# Changing a minibinder against Alkaline shock protein 23

A lone tyrosine, the only aromatic residue in the site, sat in a loop of Alkaline shock protein 23 from Paenibacillus. It shared this surface of our target with a leucine and proline on a helix and with the exposed edge of a strand.

The target sequence: MNNQLQVNIGNILIAKEVIAKIIGIAIQETPGIAGVLAGKKSVSSKNFYKAVDIKLNQKEVEIGLRVIIMYGISLPEVSRLLQANVKKAVEEMTGLLVVNVSIDIAGLASKEDNI

The starting minibinder, 85 residues long: MEEEEEKLEALLDRWMREGDEKAYLELIDAFPEYAEKQKGKFSKKFLEIARRLEKAGKEASDDNIRIILEDENGQEFVIPIPALQ

Computed backbone of the complex, before any changes:
């Protein structure tokens, strides 16, 4: 068994998890985001990092998010704010270049959905 | 006749024909709300509106922001949000 290949893959996976946790915090801090989906399943706010799709290629990062946005919030404005917050947080914390933050609006949260 | 669908279509027409950015903002906010109320049972009229919006979005956007619709059979429709000027 090649231990170097397994360690390199493990190091890459650790790097993605750190990036994902940075993104999760940026989502929590963005007003108007009601939730994040892993596939079709909602995750709690502390687990947003598990739902982030990250593609690493050398020093470049592509990020994909599936979000639920609150009713009554401008979807284009909130989405652009989320893109900016995520890009800023990842680039400042990691030094990687974020080339794309894709946002899929997969649902809305109504007032009747609050806790 | 579905009054809400007529409103969505009118907003789309105003935006596409006249470049009315207010109509676009109203449409982008109202369209997903109406879709959620249908619970995946989309009328033929609604799907026509969705296809027109999808076409406009592909012509005008970079595809970074999308609205995801899912019908009752689990089939997904992906609608890019057109860029604003």

All structures and binding outcomes here were a model's in silico predictions, not measurements.

At the outset, the binder's second helix lay against target Y71, L75, P76 and L108, while its first strand paired with the backbone of target I103 and I105. Each mutant was made from the best design so far, which we will call the template.

## I81→L

The loop change I81→L was predicted to be very harmful. Binder I81 had only grazed target I105, yet with leucine the binder could not be placed reliably. So faint a contact did not explain the loss.

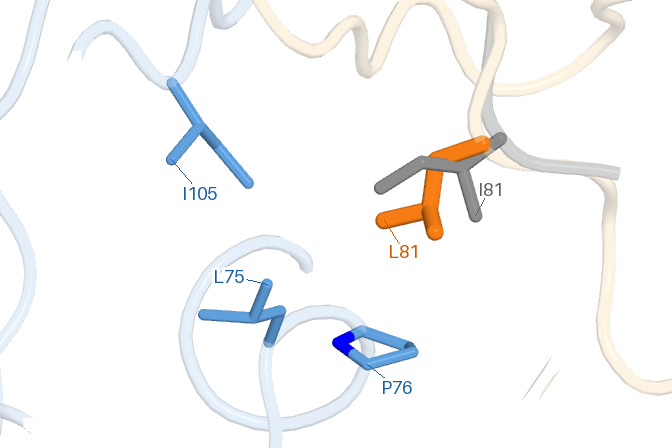
Binder I81→L near target L75, P76 and I105, with the old side chain gray, the new one orange and target residues blue. Each close-up shows one of several predicted models, with close polar atoms joined by dashes; some don't hold up in repeat predictions, and the text doesn't count them.

## Y24→D and I65→W

Predicted binding was sharply reduced by Y24→D with I65→W. Binder Y24 had brushed target P76, and I65, on the first strand, had rested against target S79 and Q83. No dependable complex emerged. Tryptophan may have been too bulky, though either change could have been responsible.

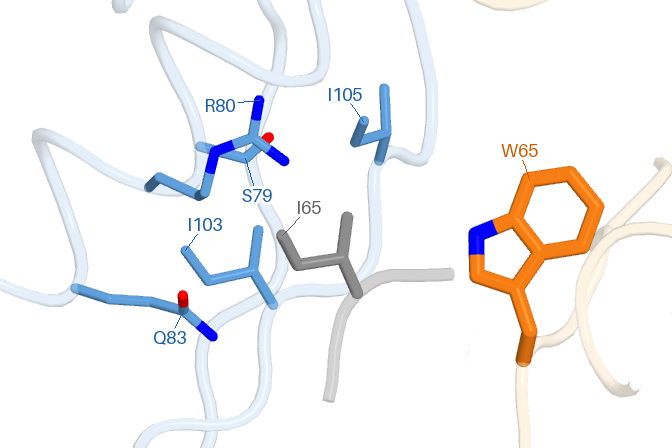
I65→W laid onto the template's pose, beside target S79, R80 and Q83.

## I65→T and E76→F

Together, I65→T and E76→F were predicted to be strongly deleterious, and the binding mode became uncertain. Threonine offered target S79 and Q83 less hydrocarbon to lean on, while phenylalanine could not keep binder E76's salt bridge to target R66. Both losses plausibly mattered.

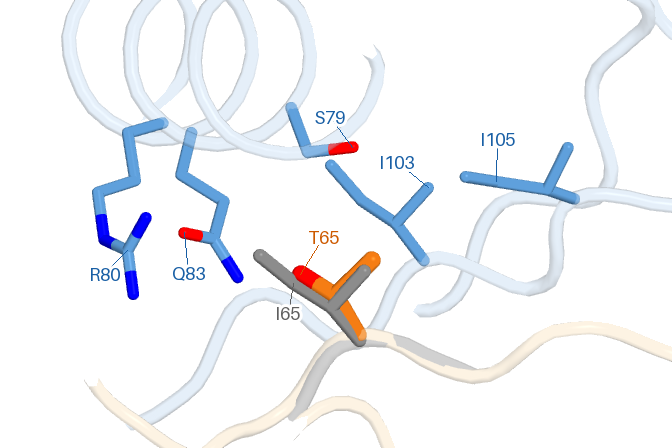
I65→T among target S79, R80, Q83, I103 and I105.

## E36→V and R66→A

With E36→V and R66→A, predicted binding was greatly reduced. Binder E36 had skimmed target Y71 and A106 through L108. Binder R66 had made backbone hydrogen bonds to target I103 and I105 and a salt bridge to D104. The mutant found no convincing placement, perhaps partly because alanine could not supply that charge.

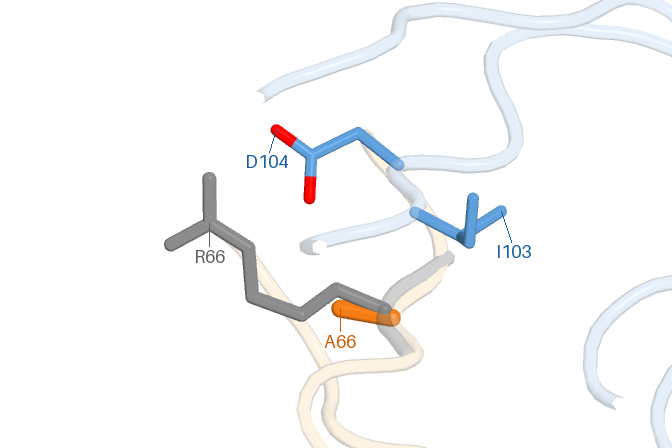
Binder R66→A opposite target I103 and D104.

## R66→E and G74→M

The pair R66→E and G74→M was predicted to be very harmful, leaving no trustworthy complex. Glutamate would have faced target D104 with a like charge, a likely source of repulsion. Binder G74 had only brushed target K40, but replacing a flexible glycine could also have strained the second strand.

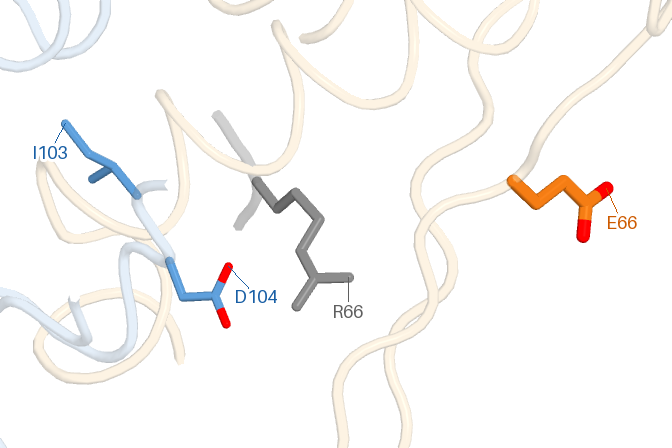
Binder R66→E laid onto the template's pose, with target I103 and D104.

## L25→D and P32→G

Predicted binding was improved by L25→D with P32→G, and this mutant became the template. Binder P32 had pressed against target L75 and L108, which glycine hardly reached. Position 25 exchanged a faint touch on target P76 for a negative charge near target E77.

Neither looked like a gain, although binder Y24 now settled against target P76. Because proline disrupts helical hydrogen bonding, its removal may have let the second helix sit better, but the changes were not tested separately.

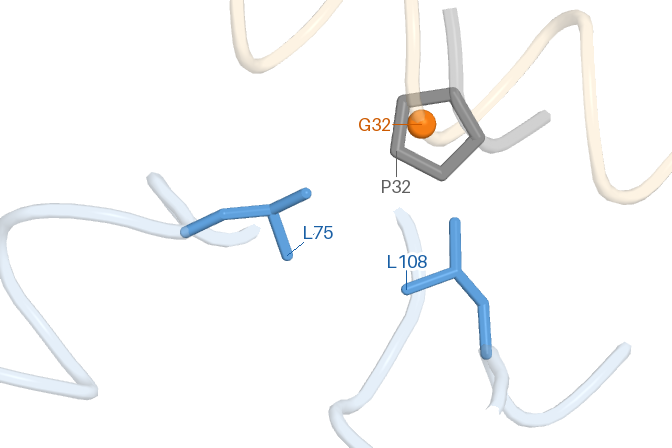
P32→G beside target L75 and L108.

## I28→Q and E36→K

Combining I28→Q with E36→K was predicted to be highly deleterious. Binder I28 had covered target L75 and P76, while E36, in this template, lay against target Y71 and L108 and hydrogen-bonded to the L108 backbone. The mutant had no reliable bound arrangement. A polar amide on a greasy patch, the charge reversal, or both may have been the cause.

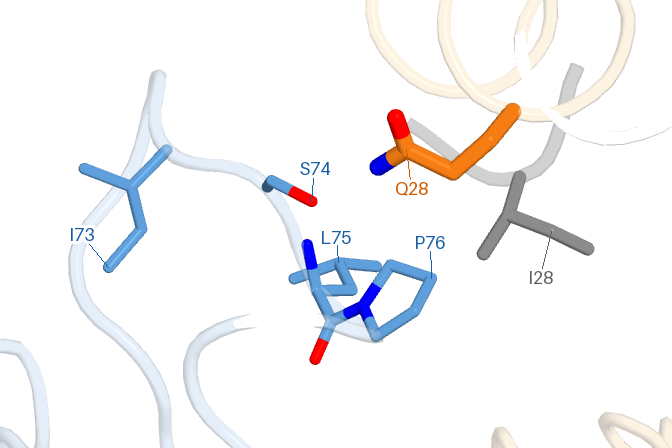
I28→Q with target I73, S74, L75 and P76.

## I65→V

On its own, I65→V reduced predicted binding. Valine, one carbon smaller, kept the contact with target S79 but lost Q83, and binder I67 ceased to pack against target I105. Isoleucine's extra reach appeared to matter.

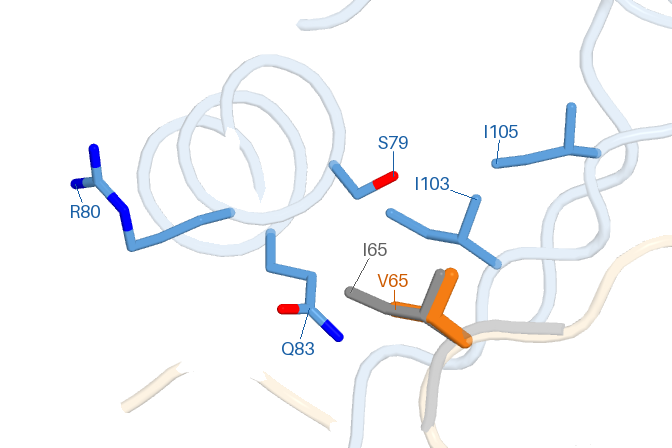
I65→V facing target S79, R80 and Q83.

## N64→I

The change N64→I was predicted to be harmful. This binder loop residue kept its backbone hydrogen bond to target I103, but binder I67 lost its packing against target I105. Asparagine tolerates backbone shapes that isoleucine resists, so the entry into the strand may have shifted.

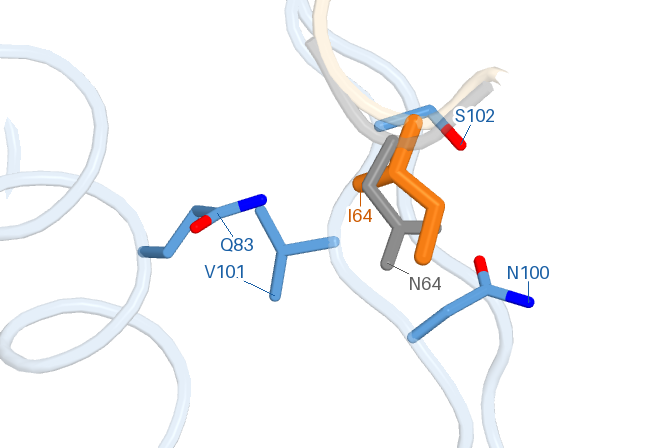
N64→I near target Q83, N100, V101 and S102.

## I81→L

Made on the current template, I81→L was predicted to be beneficial, and it was carried forward. Neither side chain held a steady contact with the target, so the interface offered no explanation. The same change had been predicted to be very harmful in the starting design: its effect depended on the surrounding sequence.

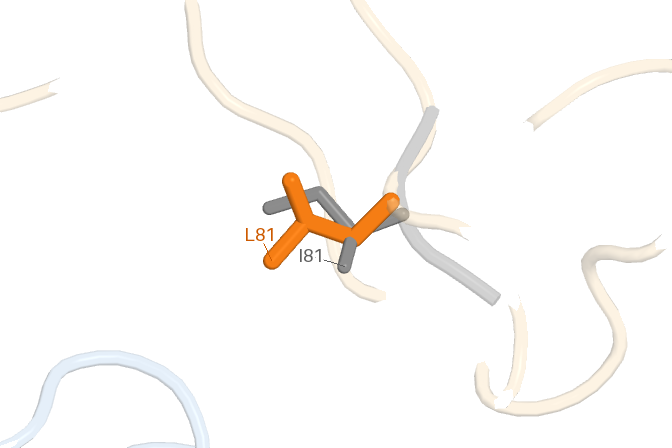
I81→L, with no target residue close enough to be drawn.

## I28→M and D63→N

Predicted binding was much reduced when I28→M accompanied D63→N. Methionine stayed on target P76 but let go of L75, whereas binder loop residue 63 kept its backbone hydrogen bond to target Q83. Poorer coverage of the hydrophobic patch was one possible cause, and removing a negative charge near target R80 was another.

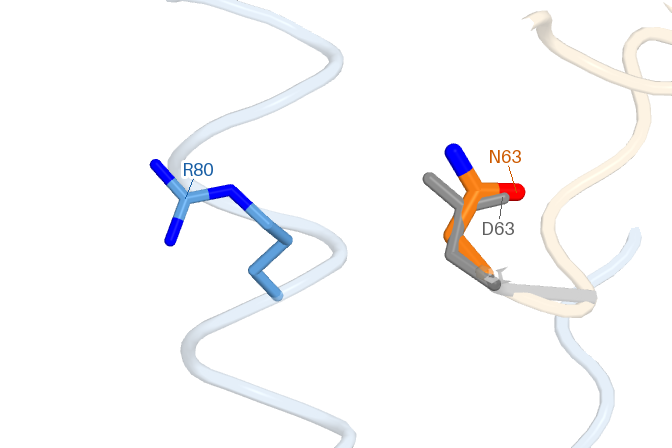
D63→N beside target R80.

## D25→S and I28→V

The mutant carrying D25→S and I28→V was predicted to be deleterious. Serine removed the like charge near target E77 and lightly touched S74 and P76. Valine still met target L75 and P76, and binder D29 gained packing against target S74. Farther away, however, binder D63 lost its hydrogen bond to target Q83, and binder N64 came off target S102. Smaller helix residues may have shifted the binder at the loop's expense.

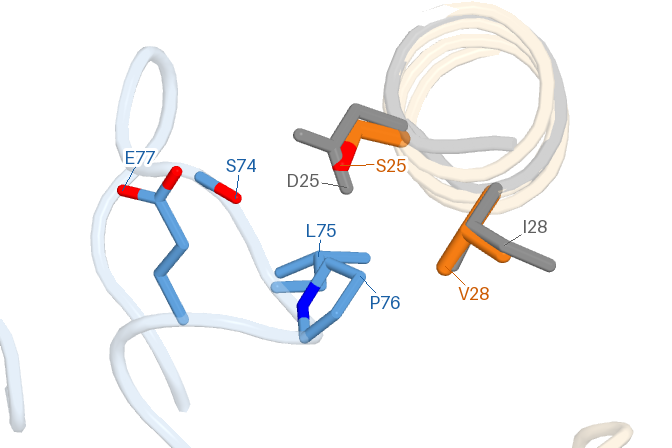
I28→V and D25→S with target S74, L75, P76 and E77.

## I28→M and K39→R

Pairing I28→M with K39→R greatly reduced predicted binding. Methionine had no lasting hold on the target, and binder loop residue 39 had none before or after. Binder L81 reached target P76, but binder D29, E33 and I67 lost contacts with target L75, L108 and I105, respectively. Both mutants containing M28 had fared badly, casting suspicion on methionine without isolating it.

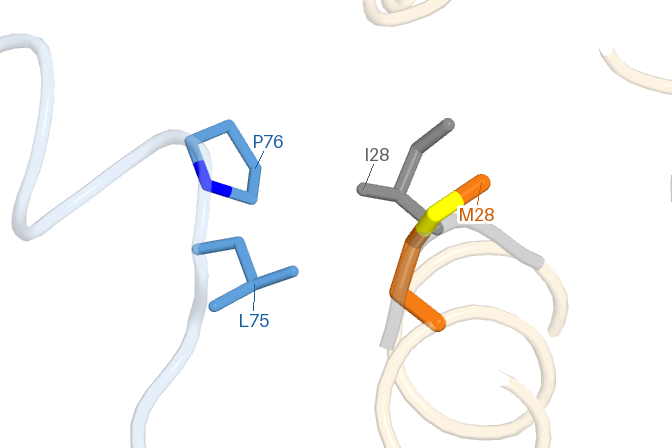
I28→M beside target L75 and P76.

## D29→N and E36→W

The changes D29→N and E36→W were predicted to be helpful, and both entered the template. Asparagine preserved the hydrogen bond to the target L75 backbone and added packing against S74. Where glutamate had met target Y71 and L108, tryptophan spread across L75, I105, A106, G107 and L108 and hydrogen-bonded to the A106 backbone.

Its broad ring and NH donor seemed well suited to nonpolar side chains bordered by exposed backbone, though the credit belonged to the pair. Elsewhere, binder D25 gained a hydrogen bond to target S74, and binder I68 met target R66, which also came near the binder's own, like-charged R66.

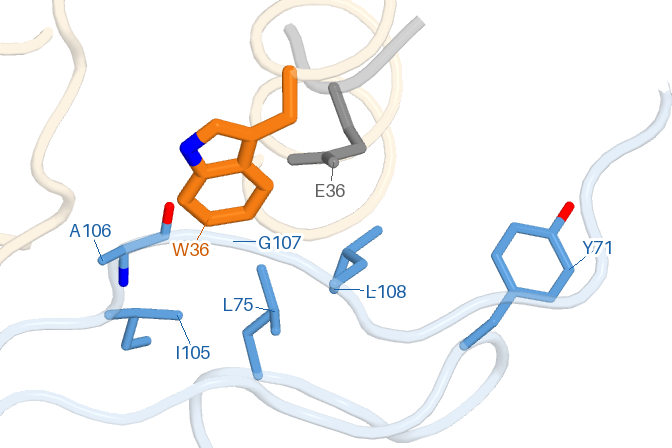
E36→W among target Y71, L75, I105, A106, G107 and L108.

## N64→L

Predicted binding was essentially unchanged by N64→L, so the template stayed. The backbone bond to target I103 survived, while side-chain packing moved from target S102 to N100. Binder I65 traded target I105 for R80, and binder D63 lost its bond to target Q83. Leucine, branching farther from the backbone, may have fitted this loop more easily than isoleucine had.

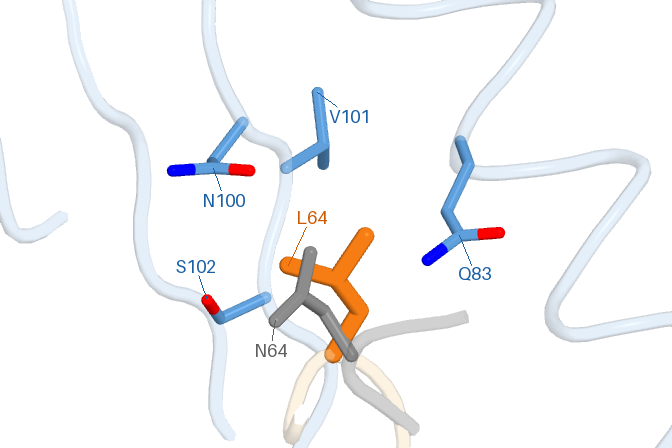
N64→L near target Q83, N100, V101 and S102.

## I67→L and L84→Y

Taken together, I67→L and L84→Y were predicted to be neutral, and neither was kept. On the binder's first strand, L67 made fuller contact with target I105 as I65 withdrew from it, perhaps an even exchange. Binder loop residue 84 only grazed target R80 with either side chain.

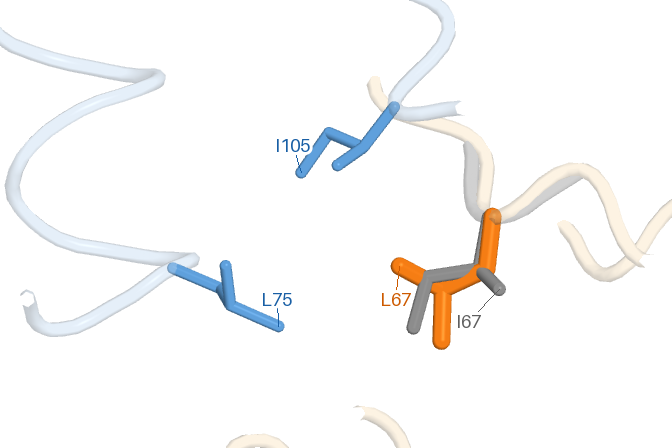
I67→L beside target L75 and I105.

## W36→N and L84→Y

Predicted binding was reduced with W36→N and L84→Y. Asparagine hydrogen-bonded to target Y71 and the L108 backbone and still leaned on L108, but gave up the rest of tryptophan's footprint. Binder I68 left target R66, and binder I67 replaced I65 against target I105. Since binder Y84 again hardly reached target R80, losing the tryptophan seemed the likelier cause.

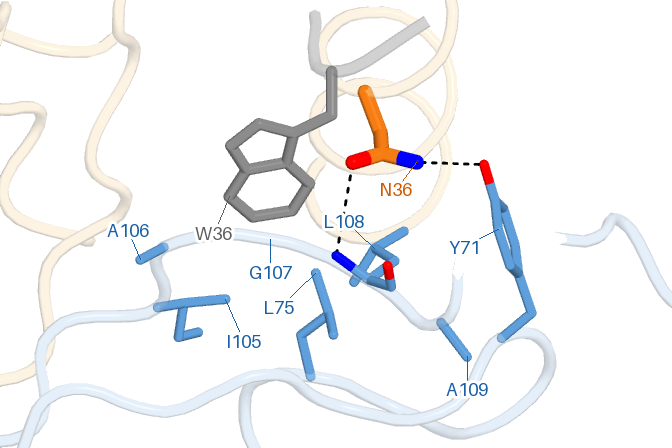
W36→N with target Y71, L75 and I105 through A109.

## R66→L

The single change R66→L was predicted to be harmful. Leucine retained the backbone bonds to target I103 and I105 and removed the like charge near target R66, but merely rested against D104. The lost salt bridge had apparently been worth more than the repulsion cost, consistent with the earlier mutants carrying alanine or glutamate here.

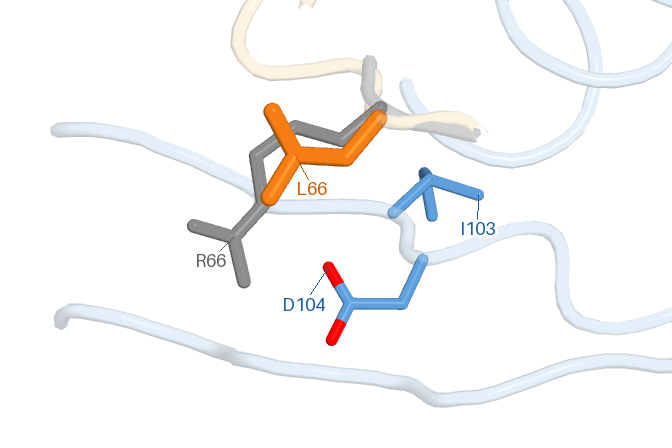
Binder R66→L opposite target I103 and D104.

## L25→D, D29→N, P32→G, E36→W and I81→L

The best design overall carried these five changes. Its predicted binding was greatly improved over the start, and its interface was modelled with confidence.

Its sequence: MEEEEEKLEALLDRWMREGDEKAYDELINAFGEYAWKQKGKFSKKFLEIARRLEKAGKEASDDNIRIILEDENGQEFVIPLPALQ

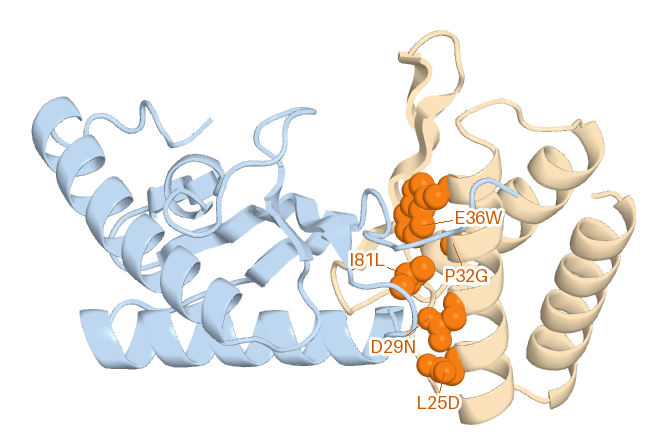
The whole final complex, with the target pale blue, the binder pale orange and side chains that differ from the start as orange spheres.

So what did this target want from a binder? On the second helix, the predictions favored isoleucine at 28 over target L75 and P76, asparagine at 29 bonding to the L75 backbone, and a broad aromatic at 36 spanning target L75 and I105 through L108. They also favored aspartate at 25 together with glycine in place of proline at 32. All of these helix preferences came from paired changes.

Along the binder's strands, they favored backbone pairing with target I103 and I105 through positions 64, 66 and 68, supported by isoleucines at 65 and 68. Complementary charges completed the fit: binder R66 with target D104, E70 with target K40, E76 with target R66, and loop residue D63 with target R80. Binder positions 64, 67 and 84 allowed some variation, while leucine at 81 helped only in the later background.

The predictions argued against shortening binder I65, placing isoleucine at 64 or removing the positive charge at 66. With less certainty, they also disfavored bulky or polar residues at 65, replacing I28, and trading the wide contact of W36 for a small polar side chain.